# Design review: a nanobody against a bacterial EAL domain-containing protein

The starting design was a 124-residue nanobody (VHH), modelled against a bacterial EAL domain-containing protein, possibly a single domain of it.

Target sequence: MRKYLNVYTSEEERLRYAINQGYIVPYYQPLVNGKTGEIYGVEILARWQNSTTPSRSPAEFIPLAERTGLIIPLTRSLMAQVNAQMRPLFSKLPYWFHIGLN

Starting nanobody: QVQLVESGGGMVQPGGSLRLSCAASGFTSKWVFLSWVRRAPGKGPEWVSTILQLFGSTSYADSVKGRFTISRDNAKNTLYLQMNSLKPEDTALYYCTAIDLASIDSSGSGNRYWGQGTQVTVSS

Folding the sequences together gives this model.
Amino acid sequence: MRKYLNVYTSEEERLRYAINQGYIVPYYQPLVNGKTGEIYGVEILARWQNSTTPSRSPAEFIPLAERTGLIIPLTRSLMAQVNAQMRPLFSKLPYWFHIGLN
Amino acid sequence: QVQLVESGGGMVQPGGSLRLSCAASGFTSKWVFLSWVRRAPGKGPEWVSTILQLFGSTSYADSVKGRFTISRDNAKNTLYLQMNSLKPEDTALYYCTAIDLASIDSSGSGNRYWGQGTQVTVSS
């Protein structure tokens, strides 16, 4: 019991720290029409910056964020970063350019 | 201004490897999508892979996933396509293309640029 609690708490604490420090960053996956090569948007995914540890993959930390409620501050942080990074483009992008949050 | 110059094509046997290069310069923005598109004999263009210059995010056509890797050297302004496990159906003229989202107009037809292509031939 205590051993599992410490491991689980440690991963939650690492994720909370990473969110607070801005280490969970947006990854802008290109959305491309496979037939024409036309780019029609980006899908925004979360990535733990400079991490090679398996527990820091989205497949591991997104479910943890959901279980702990950290998904709320994580999403808020990602949206703030996307706004800051894409702001120069917002008035120039065509209305059909898709920006998705995963 | 914007220039795209491909190189590295050639003839290889099935199962072989090649790395294509594209010298890609003259962009004024961080939001540039760089792509490889190929055209096989008697066929229309087929998208292969795309990388977003600023963040290195990638997408691949299903036909090349696991075999091809797109990458970029920021310091050299060079786009690469590492092609492994080549098959005869990969035989095509490979084009480097680019679109700069900061230059795109409301019609979506903005500044799209094409190189002249480099030939890849896979045959025994």

All structures and binding outcomes here were computed, and none was checked by experiment. Numbering is sequential along each chain, not by an antibody scheme, and residues belong to the nanobody unless marked as the target's.

In CDR1, Trp31 lay against target Tyr28, Met86 and Leu89, and Phe33 against target Pro30, Ile39 and Val42. CDR2 followed a strand, with Ser57, Thr58 and Ser59 hydrogen-bonded to target Tyr28, Tyr27 and Pro30, respectively. Framework Trp47 covered target Val32, Gly34 and Gly37. In CDR3, Leu101 met target Leu89, Leu93 and Phe97, and Ile104 met target Pro94.

Each variant was built on the best design so far, the baseline, and compared with it.

## Leu52Lys + Ile99Leu

This variant ranked far worse. Leu52 had grazed target Tyr28 and Pro30, and Ile99 target Ile39. No reliable pose remained, so a penalty for placing charge beside nonpolar rings is only an inference.

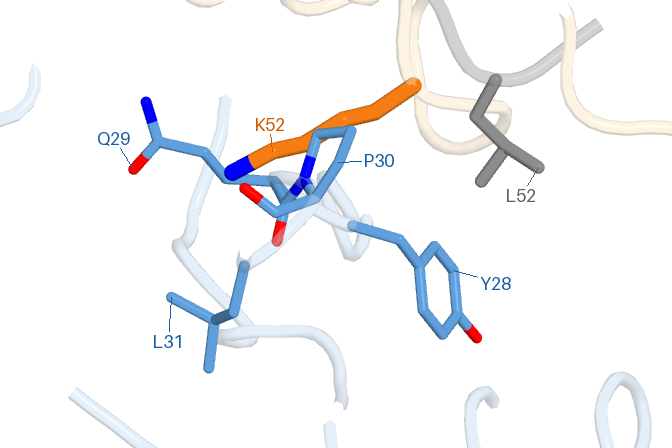
Leu52Lys is laid onto the earlier pose near target Tyr28 and Pro30, with the old side chain gray, the new one orange and target residues blue. In every panel, a dashed line is a polar contact in that particular model; a bond that most other predictions lack is treated as absent in the text.

## Asp105Gly + Ser106Pro

The predicted effect was neutral, and the baseline stood. Position 105 stayed marginal to target Pro94. Pro106 gained a backbone hydrogen bond to target Trp96, and Ser59 settled against target Pro30, without evident benefit.

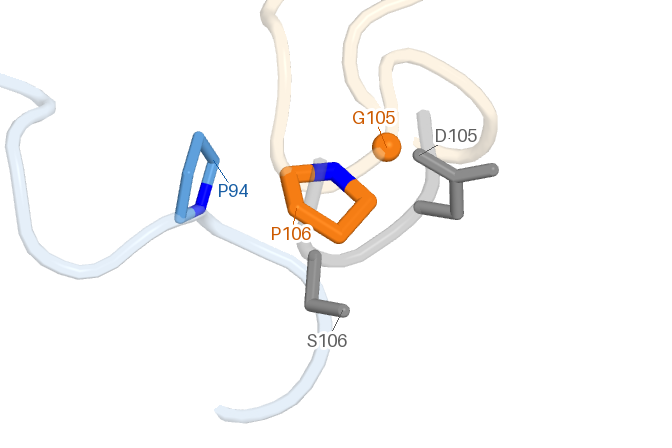
Asp105Gly and Ser106Pro are shown beside target Pro94.

## Leu52Asp + Ser57Thr

The calculation strongly disfavored this pair and could not place it convincingly. Ser57 had rested against target Tyr27 and Tyr28. Like lysine before it, aspartate at 52 may have been costly to desolvate beside target Tyr28 and Pro30.

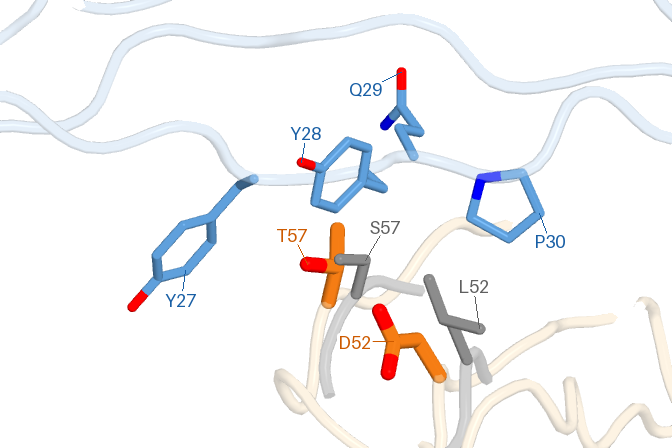
Leu52Asp and Ser57Thr appear along target Tyr27 to Pro30.

## Trp31Met + Gly108Val

These substitutions were expected to reduce affinity sharply, and the binding mode became uncertain. Methionine lacks the broad ring that had bridged target Tyr28, Met86 and Leu89. Valine may also have constrained CDR3 where Gly108 skirted target Pro94 and Trp96.

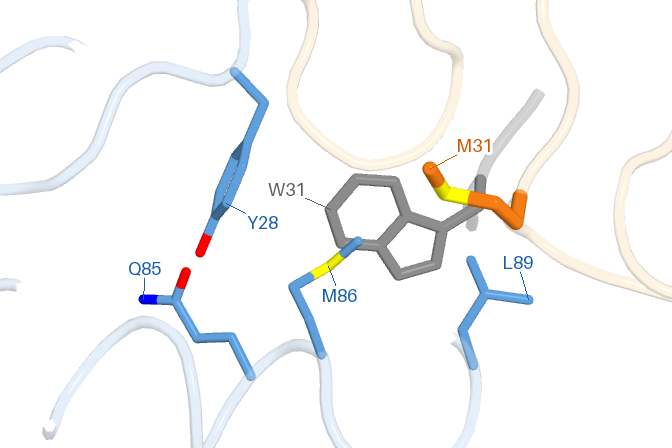
Trp31Met is shown with target Tyr28, Gln85, Met86 and Leu89.

## Thr50His + Ile104Leu

The predicted effect was strongly negative, with no dependable complex. Thr50 had fitted against target Pro30 and Val32, where histidine may be too bulky. Leucine kept the hydrophobic character of the position that had faced target Pro94.

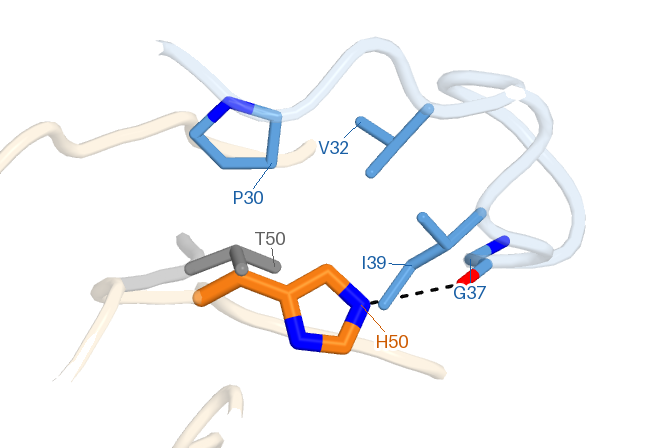
Thr50His is drawn near target Pro30 and Val32.

## Phe33Tyr + Ala102Gln

This pair was predicted to impair binding severely, and its placement was unresolved. Tyrosine may have forced a hydroxyl into the nonpolar patch of target Pro30, Ile39 and Val42. Glutamine also added bulk where Ala102 had brushed target Leu89 and Lys92.

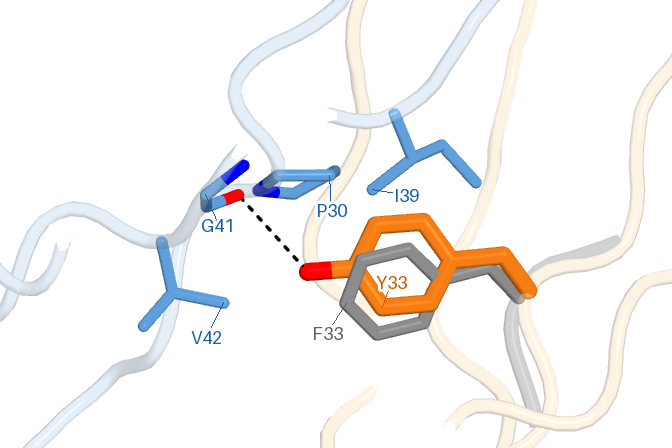
Phe33Tyr appears with target Pro30, Ile39 and Val42.

## Gln53Arg + Ile99Met

This variant ranked better and became the baseline. Met99 rested against target Ile39, which isoleucine had hardly reached, and Ser59 closed onto target Pro30. Neither residue at 53 made a lasting target contact. Methionine's longer, flexible chain offers a plausible explanation, although the substitutions were not separated.

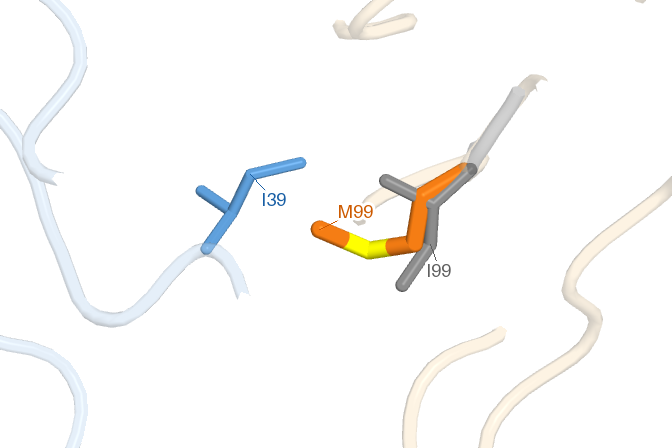
Ile99Met is shown beside target Ile39.

## Trp31Tyr + Ser57Leu

The calculation disfavored this combination. Tyr31 kept target Met86 and Leu89 and hydrogen-bonded to the backbone of target Gln85, but lost target Tyr28. Leu57 contacted target Tyr27, Gln29 and Leu45, while its backbone and that of Phe55 bonded to target Tyr28. Thr58 switched its backbone bond from target Tyr27 to Gln29, and Met99 lost its packing against target Ile39. The gains apparently did not offset the losses.

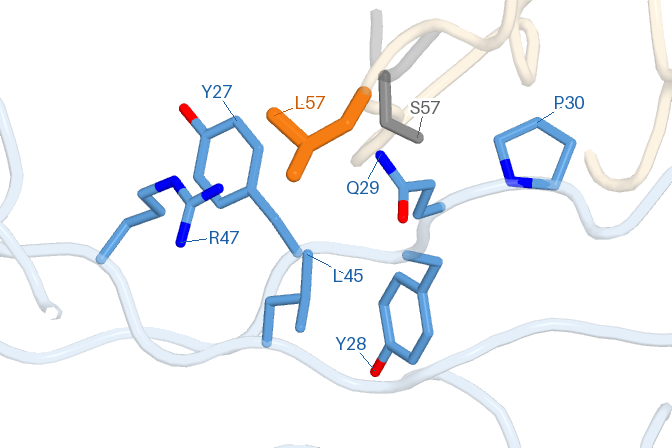
Ser57Leu is drawn with target Tyr27, Tyr28, Gln29 and Leu45.

## Ser57Thr + Met99Gln

Here the predicted effect was negative. Thr57 retained target Tyr28 but no longer lay against target Tyr27, and Thr58 again traded target Tyr27 for Gln29. Gln99 stayed against target Ile39 and bonded to its backbone, while Arg112 gained target Thr36 and Gly37. Losing target Tyr27, or partly burying an amide, may have outweighed these additions.

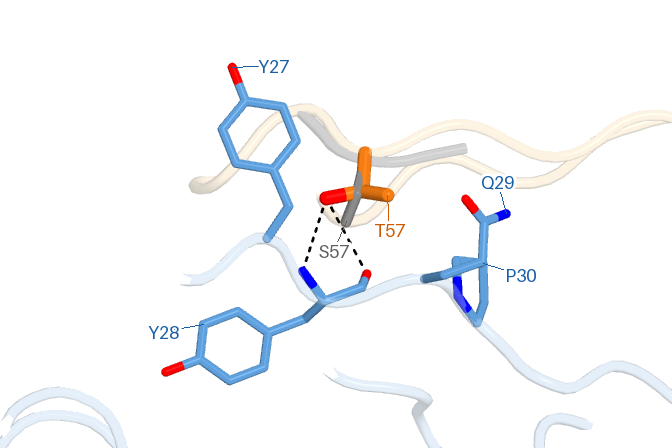
Ser57Thr appears alongside target Tyr27 to Pro30.

## Ser106Pro + Arg112Glu

This variant ranked far worse and had no credible pose. In the baseline, Ser106 made a backbone hydrogen bond to target Trp96, and Arg112 formed a salt bridge with target Glu38. Since Pro106 had been tolerated earlier, repulsion between the glutamates is the likelier cause.

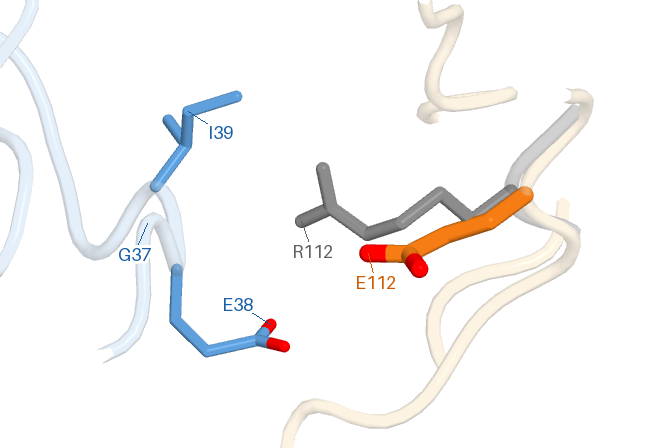
Arg112Glu is laid onto the earlier pose near target Gly37, Glu38 and Ile39.

## Ser57Gly + Thr58Ile

Together these were predicted to improve binding, and both were carried forward. Gly57 gave up serine's packing and its hydrogen bond to target Tyr28, but the Ile58 backbone bonded to both target Tyr27 and Gln29. Glycine's flexibility may have helped the main chain align with the strand.

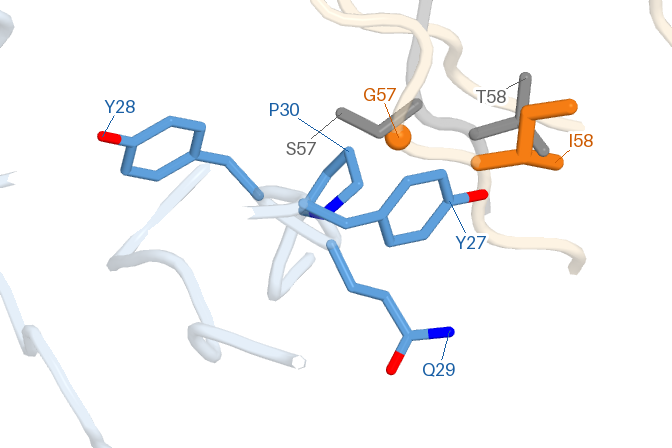
Ser57Gly and Thr58Ile are shown along target Tyr27 to Pro30.

## Trp31Gln + Leu52Ile

A large reduction in affinity was expected. Trp31 had covered target Tyr28, Gln85, Met86 and Leu89, whereas glutamine kept only the last. Ile52 preserved leucine's contact with target Tyr28 and added target Pro30, so the missing aromatic surface probably mattered more.

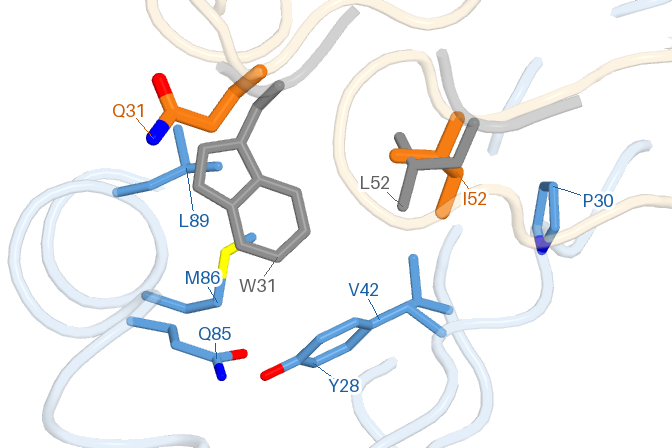
Trp31Gln and Leu52Ile appear with target Tyr28, Pro30, Met86 and Leu89.

## Phe33Trp + Ala102Phe

This pair was heavily disfavored by the calculation, which found no trustworthy arrangement. Tryptophan may have overfilled the site at target Pro30, Ile39 and Val42, or Phe102 may have crowded target Leu89 and Lys92.

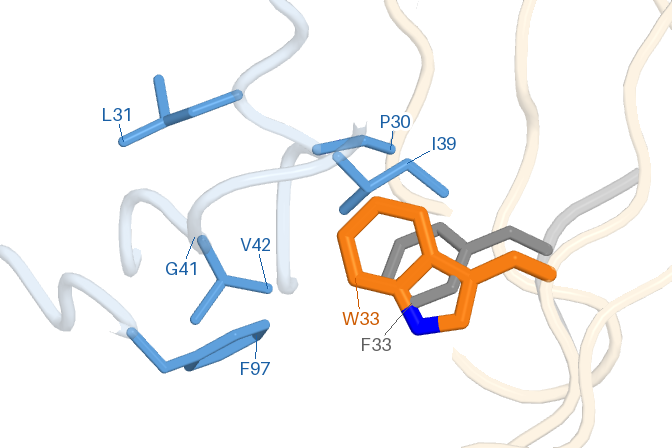
Phe33Trp is drawn near target Pro30, Ile39, Val42 and Phe97.

## Thr50Lys + Asp105Met

Binding was predicted to be greatly impaired, and no clear pose emerged. Thr50 had touched target Pro30, while Asp105 only skimmed target Lys92 and Pro94. Earlier tolerance of Gly105 and the poor His50 variant suggest limited room at 50, though methionine could have contributed.

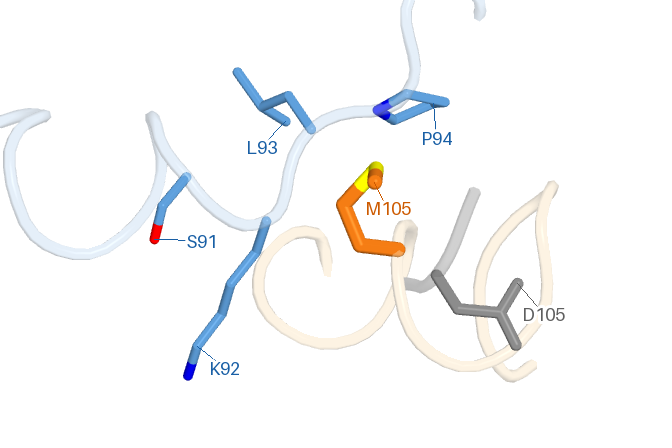
Asp105Met is shown near target Lys92 and Pro94.

## Trp31Val + Gly57Val

The variant ranked much worse and could not be positioned reliably. Valine is probably too short to span target Tyr28 and the helix as Trp31 did. At 57, its branching may have restricted the backbone beside the target strand.

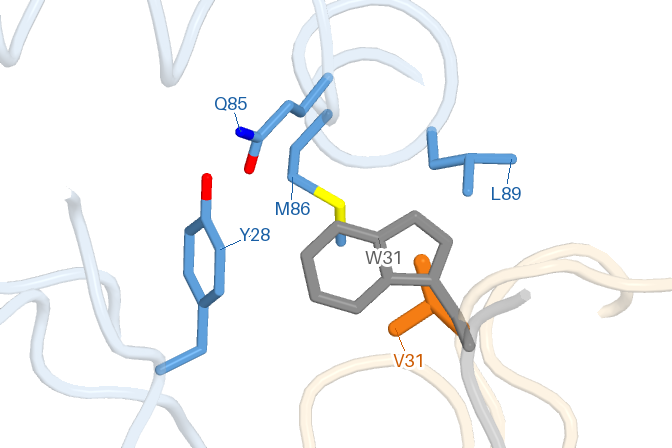
Trp31Val appears with target Tyr28, Gln85, Met86 and Leu89.

## Phe55Asn + Ile104Leu

These substitutions were expected to enhance affinity and were kept. Asn55 relinquished phenylalanine's contact with target Tyr28, and Leu54 took it up. Leu104 lay against target Pro94, as isoleucine had. The contacts do not reveal which substitution helped, but leucine's acceptance here casts further suspicion on His50 in the earlier pairing.

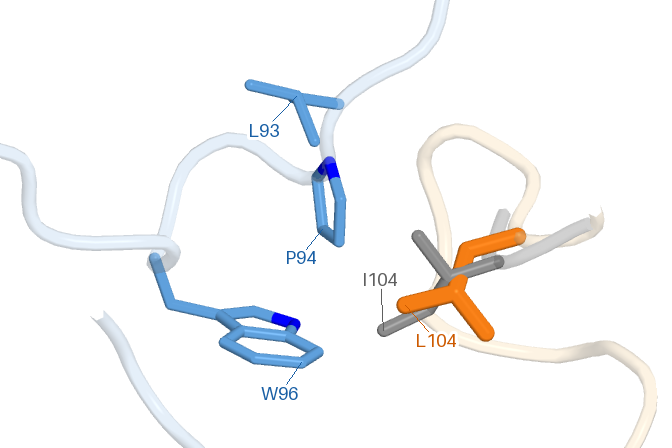
Ile104Leu is drawn beside target Leu93, Pro94 and Trp96.

## The final design

The best design carried Gln53Arg + Phe55Asn + Ser57Gly + Thr58Ile + Ile99Met + Ile104Leu. It ranked far better than the start, with a confidently predicted interface.

Final sequence: QVQLVESGGGMVQPGGSLRLSCAASGFTSKWVFLSWVRRAPGKGPEWVSTILRLNGGISYADSVKGRFTISRDNAKNTLYLQMNSLKPEDTALYYCTAMDLASLDSSGSGNRYWGQGTQVTVSS

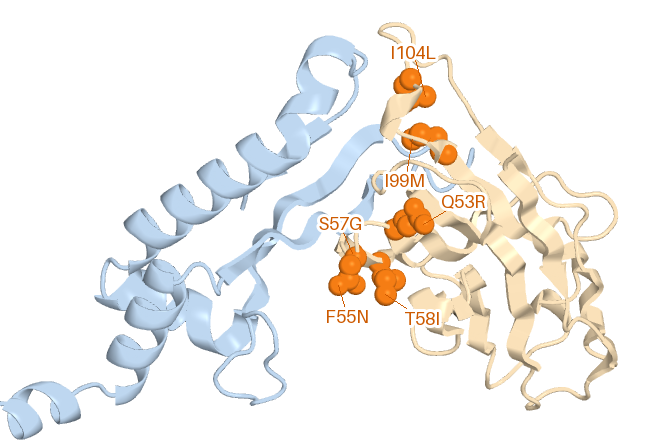
The final complex shows the target in pale blue, the nanobody in pale orange and the substituted side chains as orange spheres.

## What this target wants from a binder

The predictions favored a largely hydrophobic interface: Trp31 spanning target Tyr28 and the helix, Phe33 against target Pro30, Ile39 and Val42, and compact Thr50 by target Pro30. Aliphatic side chains completed it, with Leu52 and Leu54 on target Tyr28, Met99 on target Ile39 and Leu104 on target Pro94. Trp47 and Leu101 also made contacts but were never varied.

The favored polar features were hydrogen bonds from the Ile58 backbone and Ser59 to the target strand, with glycine at 57, and a positive Arg112 opposite target Glu38.

The calculation disfavored variants with smaller residues at 31, larger ones at 33, 50 or 102, charge at 52, or an acid at 112. Because substitutions came in pairs, these preferences remain inferences. Extra hydrogen bonds alone did not ensure a better prediction.